Edits to an antibody Fv directed at Streptomyces 4-hydroxybenzoyl-CoA thioesterase

Target, the thioesterase: MTRTFDIELVATTGDTNMVGNVYFATFIKWQGLCRELCLAKHAPSFLQRLDGDISALTESTSCKYLDELWVGDRVSVRMSIPWIRLHLMPLKFAYFRIDENGEKLVAQGEQMIACMRRNGREFQPGPWPAEMLALGEYMGSDIRRAFTT

Starting Fv, heavy and light variable domains: VH: QVQLLESGGKLVKPGGSLRLSCAASGFAFSNADMIWIRQAPGKGLEWISYISRDSDEIIYADSLMGRFTISRDNAKNSLYLQMNSLRTEDTAVYYCARALYLEGDDDDYGLLIFHWGQGTLVTVSS VL: DIVMTQSPLSLPVTPGEPASISCRSSQSVSSVEGLSFLEWYLQKPGQSPQLLIYLNTFRYSGVPDRFSGSGSGTDFTLKISRVEAEDAGVYYCMQFKKLPITFGGGTKVEIK

Backbone model:
Amino acid sequence: MTRTFDIELVATTGDTNMVGNVYFATFIKWQGLCRELCLAKHAPSFLQRLDGDISALTESTSCKYLDELWVGDRVSVRMSIPWIRLHLMPLKFAYFRIDENGEKLVAQGEQMIACMRRNGREFQPGPWPAEMLALGEYMGSDIRRAFTT
Amino acid sequence: QVQLLESGGKLVKPGGSLRLSCAASGFAFSNADMIWIRQAPGKGLEWISYISRDSDEIIYADSLMGRFTISRDNAKNSLYLQMNSLRTEDTAVYYCARALYLEGDDDDYGLLIFHWGQGTLVTVSS
Amino acid sequence: DIVMTQSPLSLPVTPGEPASISCRSSQSVSSVEGLSFLEWYLQKPGQSPQLLIYLNTFRYSGVPDRFSGSGSGTDFTLKISRVEAEDAGVYYCMQFKKLPITFGGGTKVEIK
Repeated sequence: MTRTFDIELVATTGDTNMVGNVYFATFIKWQGLCRELCLAKHAPSFLQRLDGDISALTESTSCKYLDELWVGDRVSVRMSIPWIRLHLMPLKFAYFRIDENGEKLVAQGEQMIACMRRNGREFQPGPWPAEMLALGEYMGSDIRRAFTT
Repeated sequence: QVQLLESGGKLVKPGGSLRLSCAASGFAFSNADMIWIRQAPGKGLEWISYISRDSDEIIYADSLMGRFTISRDNAKNSLYLQMNSLRTEDTAVYYCARALYLEGDDDDYGLLIFHWGQGTLVTVSS
Repeated sequence: DIVMTQSPLSLPVTPGEPASISCRSSQSVSSVEGLSFLEWYLQKPGQSPQLLIYLNTFRYSGVPDRFSGSGSGTDFTLKISRVEAEDAGVYYCMQFKKLPITFGGGTKVEIK
């Protein structure tokens, strides 16, 4: 069963440009927030390891903007994990404007993150730890090929 | 915190039947693959059976000879092992475990184990 | 079935000293990418097994860095650089490349 991890926000003046619509880079900030809150809730032991033998590298991030958000809008940011293989984990984000009549998709985002493992003095790509595979299982991600190419 | 608590282990005569239960908490049980593993007293560990999250894949170790049935109830976060035609060699501590069934290249398939239960003792004796 | 053979069967160790446990498989448990589908467990007295190392070299969360795994193919080693009293118990290797997953016979580490 596929799941998303969702956060709800209200756009504030600190999120907008001079025109009053949400600044494009704020969507990327919201990806980071959603990702970190998901890890804090579902994989807190992974967060504790990030200052030791594991590092997480954000290889890429993107956002496609479909409609505007304005100050005061209620926003639902929904993260999913399509698959986990070796050192790679893509994240997908859907952004919804919420009102009393329903919801509308206003943007879509993506990240690619990589697991980096300490090997002596260097970090090298390495497999995601078991707790991240467990997160993928919770999210309904394709993880059965986690250790194949 | 993940918890797996087995119950139902007791003394049973040879030829008897017994049903073990495993209560799961602290994770999304309905998304998890599950296994049973046993450990005879003073001996090593032996994998017994696997069930997928939706019960659509079930695998038994060949040594069981069709005597055991694994099942699950996702609404109750519970895993079960029905044991029939019990023998003295089935005496063991039985563990449920949270696992992941892995697909490999060249028909290689395995089980990654995340968490183990506390175990429940089954004694088969006259 | 892949047979897993551990040695020694019993290992008395003085606190603070290193310990080394060998595990050999009857056939390769490594992938073409160089991953070894091998785990190390510790079963402390009266407890269920707990995961120490997965994929031969990666410590599970909360496992102290005094534990390390090495080796490849068919020959694997778990090392404890400085044994502590809490490390007493039976250590098992397990392969998970093929069903049935199989365990080594165990190595009992005793603190003297």

The site centres on the target's C-terminal region, where a helix carrying A130, L133, A134, E137 and Y138 leads into a loop carrying I143, R144, R145 and F147. In the starting design, heavy-chain R98 forms a salt bridge with target E137, and acidic heavy-chain residues pair with target R144 and R145. Both chains surround target F147 with nonpolar side chains, and the light chain also covers target R117 and P127.

Numbering is sequential along each chain and follows no antibody convention. All structures here are predicted, and every binding outcome is computed from them rather than measured. Each variant is built on and compared with the incumbent, the best design so far.

The bottom line on heavy-chain R98→F is much poorer predicted binding. The arginine, at the base of CDR-H3, pairs with target E137, and with phenylalanine the Fv can no longer be placed reliably on the target. An uncharged ring cannot form that salt bridge, which probably helps anchor the loop to the helix.

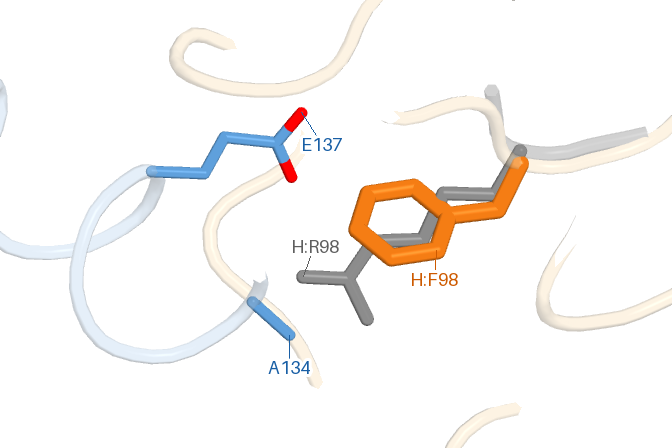
Heavy-chain R98→F is overlaid on the earlier design's pose near target A134 and E137, with the old side chain gray, the new one orange and target residues blue. Only one of the repeated predictions is pictured each time, with dashes for its possible hydrogen bonds; the description keeps to bonds found in a majority of the models.

Following light-chain E33→G, the Fv is predicted to bind about as strongly as before. This CDR-L1 glutamate only grazes target F147 and T149, and glycine stays marginally in reach of T149. A side chain so loosely engaged presumably has little to lose. The starting design remains the incumbent.

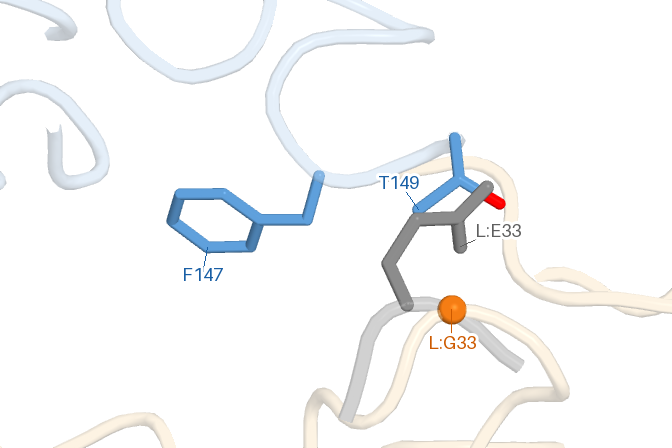
Light-chain E33→G is shown with target F147 and T149.

With heavy-chain D33→S, the modelled Fv appears to bind more tightly. The CDR-H1 aspartate forms a salt bridge with target R144, whereas serine hydrogen-bonds to target E137 through both backbone and side chain. A neutral hydroxyl plausibly suits the neighbourhood of that glutamate better than a second negative charge. Heavy-chain N31 loses its contacts with target E137 and Y138, but heavy-chain L100 gains packing against target L133 and E137, and the heavy-chain Y101 backbone gains a hydrogen bond to target R144. The edit is carried forward.

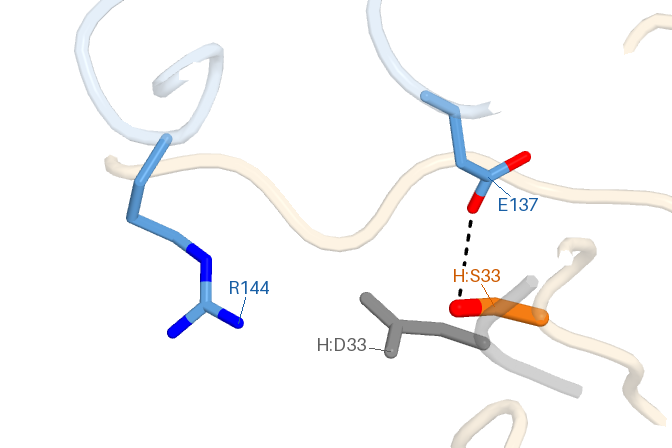
Heavy-chain D33→S is shown with target E137 and R144.

Applied together, heavy-chain Y101→V and light-chain L35→G are predicted to be strongly detrimental to binding. Valine still rests against target R144 but lacks the backbone hydrogen bond, while glycine gives up the leucine's contact with target F147. Heavy-chain L112 also loses hold of that ring. Uncovering a large hydrophobic side chain could be costly, although the two edits are not separated here.

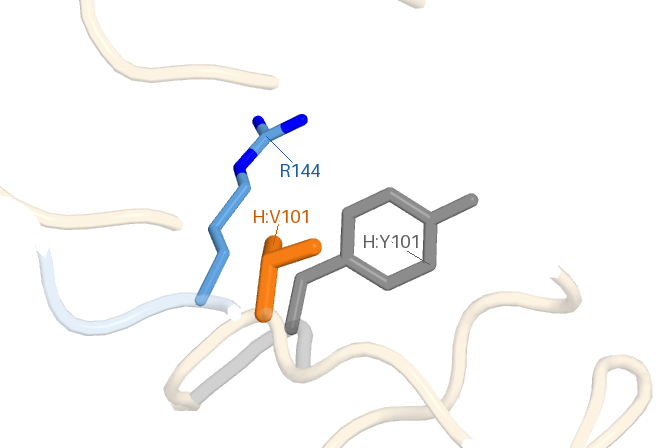
Heavy-chain Y101→V is shown with target R144.

With heavy-chain L102→I and G104→R in place, the variant falls far below the incumbent in predicted binding. Isoleucine keeps the leucine's contact with target F147 but not with I143, and position 104 only brushes target T148 before and after. Hydrogen bonds from heavy-chain S33 to target E137 and from heavy-chain Y101 to target R144 are lost. Either edit might distort CDR-H3, and the arginine adds positive charge to a loop that faces two target arginines.

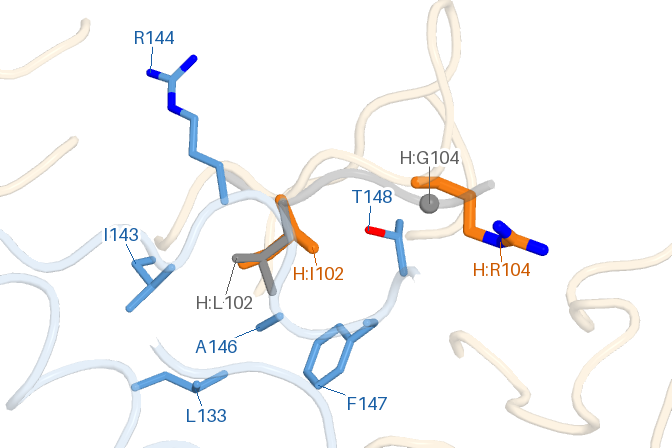
Heavy-chain L102→I and G104→R are shown with target L133, I143, R144, A146, F147 and T148.

For light-chain F58→W with F96→L, the bottom line is much poorer predicted binding. In the incumbent, light-chain F58 in CDR-L2 lies against target R117 and P127, and light-chain F96 in CDR-L3 meets target F147. The variant has no dependable bound arrangement, so its contacts cannot be read. Tryptophan may crowd the first patch, or leucine may underfill the second.

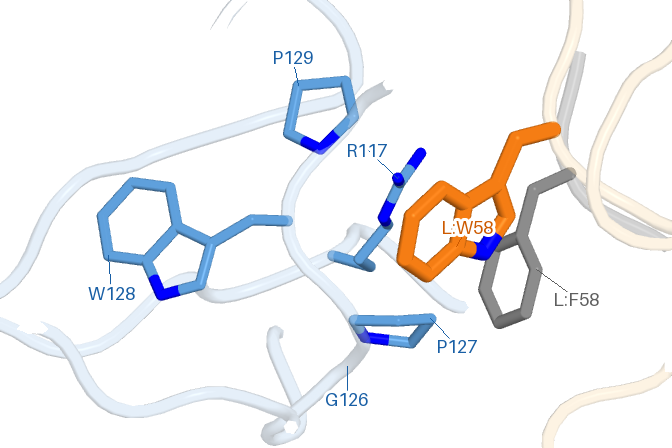
Light-chain F58→W is overlaid on the earlier design's pose near target R117, G126, P127, W128 and P129.

Following heavy-chain L100→F, the Fv is predicted to bind more strongly. Leucine at this CDR-H3 position touches target L133 and E137, and phenylalanine keeps both while reaching target A134 and I143. The broader ring seems to fill the largely nonpolar space between the helix and the following loop. Heavy-chain S33 loses its side-chain hydrogen bond to target E137, while heavy-chain N31 regains one to the backbone of target Y138. This variant becomes the incumbent.

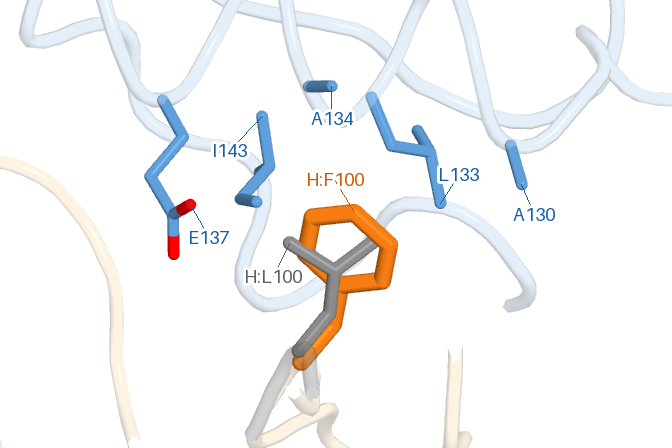
Heavy-chain L100→F is shown with target A130, L133, A134, E137 and I143.

With heavy-chain F100→S and L102→A, the modelled Fv appears to bind far less tightly. Between them, the original side chains cover target L133, A134, E137, I143, R144 and F147, and without them no reliable complex emerges. Two small residues, one of them polar, probably hollow out the hydrophobic centre of the interface, though the share due to each is unknown.

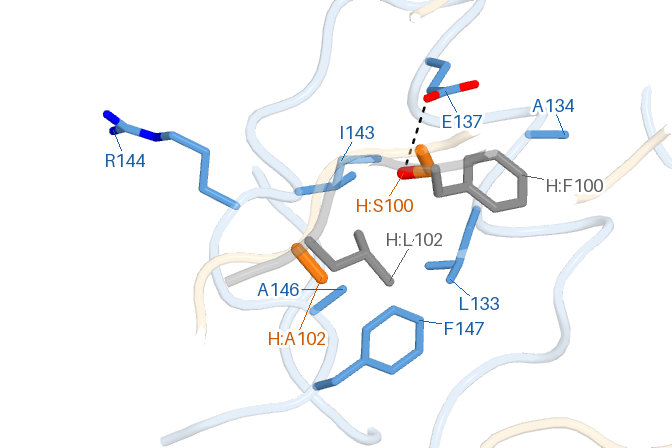
Heavy-chain F100→S and L102→A are shown with target L133, A134, E137, I143, R144, A146 and F147.

Applied to the incumbent, heavy-chain F114→A is predicted to be detrimental to binding. The phenylalanine, near the end of CDR-H3, lies over target A130 and A134, whereas alanine makes no lasting contact. Those small target side chains leave an open nonpolar face on the helix, which a lone methyl group is apparently too short to reach.

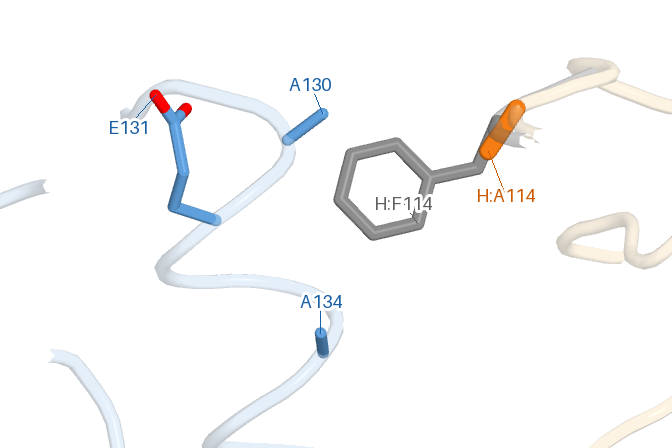
Heavy-chain F114→A is shown with target A130, E131 and A134.

With heavy-chain F100→I in place, the variant is predicted to underperform the incumbent. Isoleucine retains target L133 but loses A134, E137 and I143. Neighbouring contacts loosen too, including those of heavy-chain Y109 with target R144 and heavy-chain L112 with target F147. Since leucine also does less well than phenylalanine, the position seems to reward the reach and flat shape of a ring beyond hydrophobicity alone.

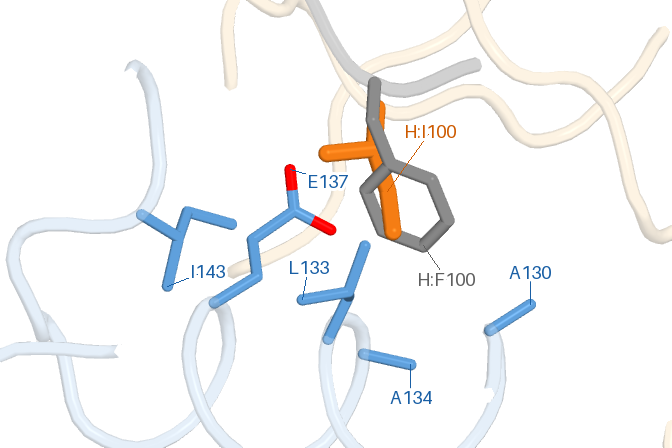
Heavy-chain F100→I is shown with target A130, L133, A134, E137 and I143.

The bottom line on heavy-chain N31→R is that predicted binding is essentially unaffected. Arginine keeps the asparagine's packing on target Y138 and its hydrogen bond to that residue's backbone. It also bonds to the backbone of target M1 and lies against target R3, where repulsion between like charges may cancel the gain. The edit is not kept.

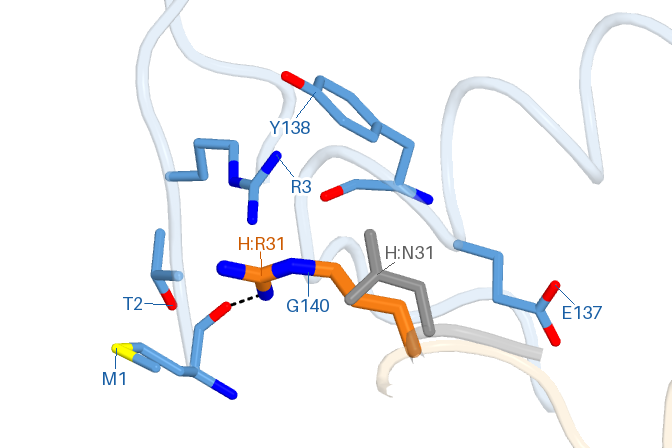
Heavy-chain N31→R is shown with target M1, T2, R3, E137, Y138 and G140.

Following heavy-chain Y101→A and light-chain F58→Y, the Fv is expected to bind about as strongly as before. Alanine loses both the packing and the backbone hydrogen bond to target R144, while the new light-chain tyrosine covers target R117 and P127 as phenylalanine does. Unless the edits offset each other, the ring of heavy-chain Y101 matters less than its contacts suggest. Neither edit is carried forward.

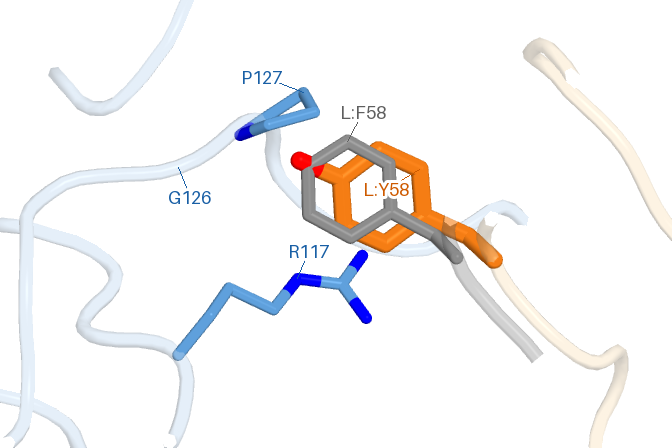
Light-chain F58→Y is shown with target R117, G126 and P127.

With heavy-chain L102→Y, the modelled Fv appears to bind less tightly. Leucine contacts target R144 and F147, and tyrosine keeps only F147. Heavy-chain Y101 loses its hydrogen bond to target R144, and heavy-chain Y109 and E103 lose packing on target R144 and R145 respectively. The longer, polar-tipped ring may fit poorly here and push CDR-H3 away from the target loop.

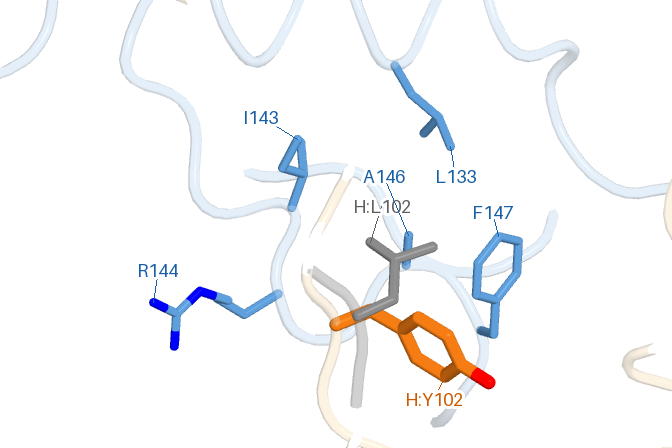
Heavy-chain L102→Y is shown with target L133, I143, R144, A146 and F147.

Applied alone, heavy-chain L102→I is predicted to be roughly neutral for binding, and it is not kept. Like tyrosine, isoleucine holds target F147 and lets go of R144, so that loss alone does not explain the tyrosine penalty, and size or polarity is the likelier cause. The result also casts suspicion on heavy-chain G104→R in the earlier pair, although that variant had leucine at heavy-chain position 100.

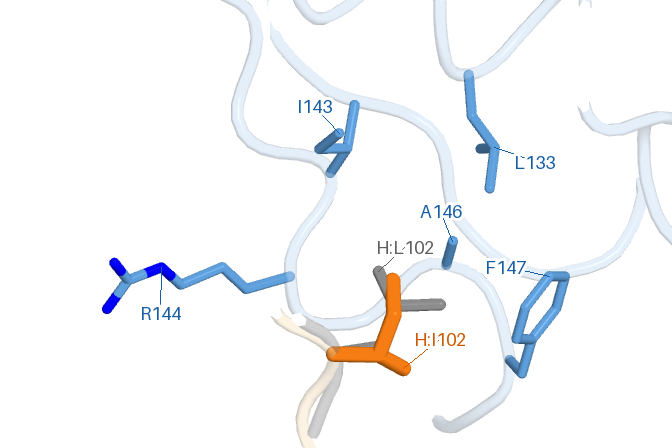
Heavy-chain L102→I is shown with target L133, I143, R144, A146 and F147.

With only light-chain F58→Y in place, the variant about matches the incumbent in predicted binding and does not replace it. Either ring rests on target R117 and P127, and the hydroxyl adds no evident contact. This suggests that heavy-chain Y101→A is itself close to neutral. The large loss with heavy-chain Y101→V and light-chain L35→G may therefore stem from the missing leucine, though an effect peculiar to valine remains possible.

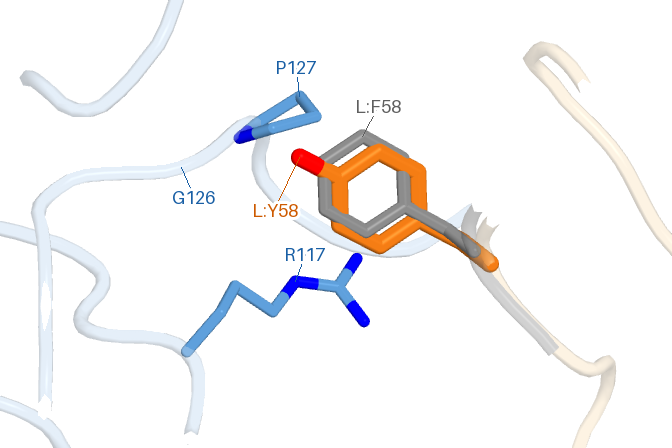
Light-chain F58→Y is shown beside target R117, G126 and P127.

For heavy-chain G104→D with F114→V, the bottom line is little change in predicted binding. Aspartate, like glycine, only skims target T148. Valine gives up the ring's packing on target A130 and A134, keeping just a faint touch on A130, and these contacts do not explain why it is tolerated when alanine is not. Valine may preserve enough nonpolar bulk, or the aspartate may compensate. The incumbent stands.

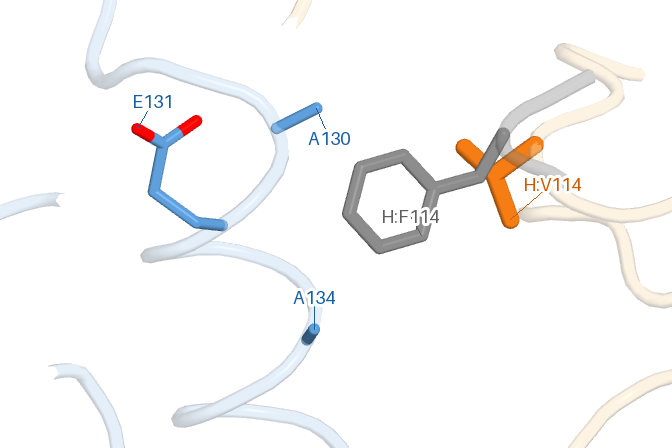
Heavy-chain F114→V is shown with target A130, E131 and A134.

Following heavy-chain R53→F and G104→N, the Fv is predicted to bind more strongly. The CDR-H2 arginine has only glancing contacts with target M1, E137 and G140, and phenylalanine only with M1. Asparagine lightly touches target F147 as well as T148, and light-chain L35 gains packing on target P127. Such small shifts do not clearly account for the gain. Removing a positive charge that sat near target R144 in the starting design may help, but neither edit can be credited alone. Both are carried forward.

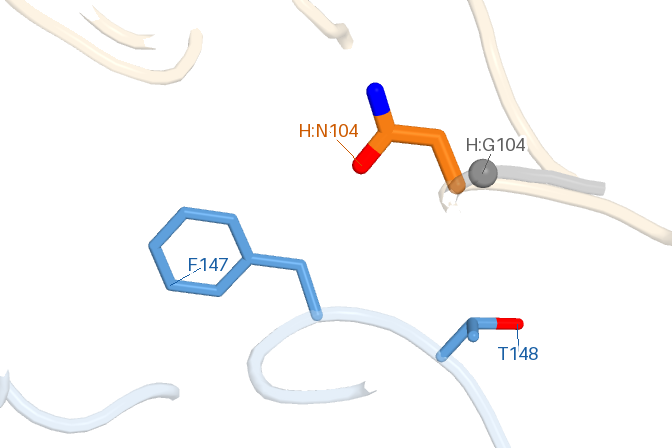
Heavy-chain G104→N is shown with target F147 and T148.

The best design overall combines heavy-chain D33→S, R53→F, L100→F and G104→N. It is predicted to bind far better than the starting Fv, and its interface is modelled with confidence.

Final Fv: VH: QVQLLESGGKLVKPGGSLRLSCAASGFAFSNASMIWIRQAPGKGLEWISYISFDSDEIIYADSLMGRFTISRDNAKNSLYLQMNSLRTEDTAVYYCARAFYLENDDDDYGLLIFHWGQGTLVTVSS VL: DIVMTQSPLSLPVTPGEPASISCRSSQSVSSVEGLSFLEWYLQKPGQSPQLLIYLNTFRYSGVPDRFSGSGSGTDFTLKISRVEAEDAGVYYCMQFKKLPITFGGGTKVEIK

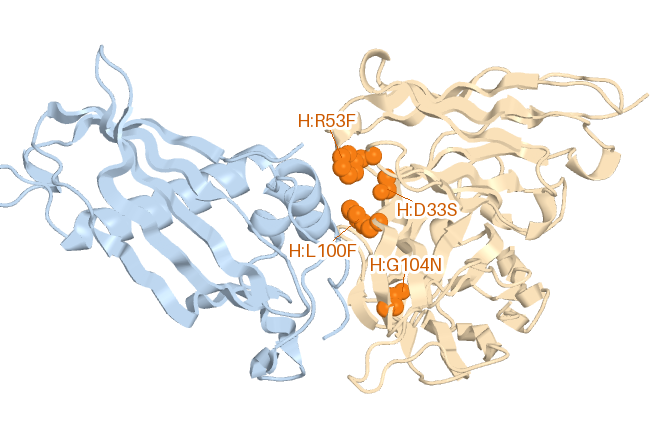
The whole final complex is shown with the target pale blue, the Fv pale orange and the side chains that differ from the start as orange spheres.

Against this target, the predictions favor a hydrophobic centre bordered by matched charges. On the helix, they favor arginine at heavy-chain 98 to pair with target E137, serine over aspartate at heavy-chain 33, and phenylalanine at heavy-chain 100 to span target L133, A134 and I143. Heavy-chain 114 appears to need more bulk than alanine. Around target F147, they favor leucine or isoleucine at heavy-chain 102 and keeping the nonpolar enclosure, although the evidence for light-chain L35 and F96 comes only from paired edits. Heavy-chain E57 and E103, never varied, supply the salt bridges to target R144 and R145.

The predictions allow more freedom at heavy-chain 31 and light-chain 33, accept phenylalanine or tyrosine at light-chain 58, and favor heavy-chain F53 and N104 as a pair. They argue against losing the salt bridge to target E137, shrinking the central hydrophobic side chains, placing tyrosine at heavy-chain 102 and, less certainly, adding arginine at heavy-chain 104 beside the target's positively charged loop.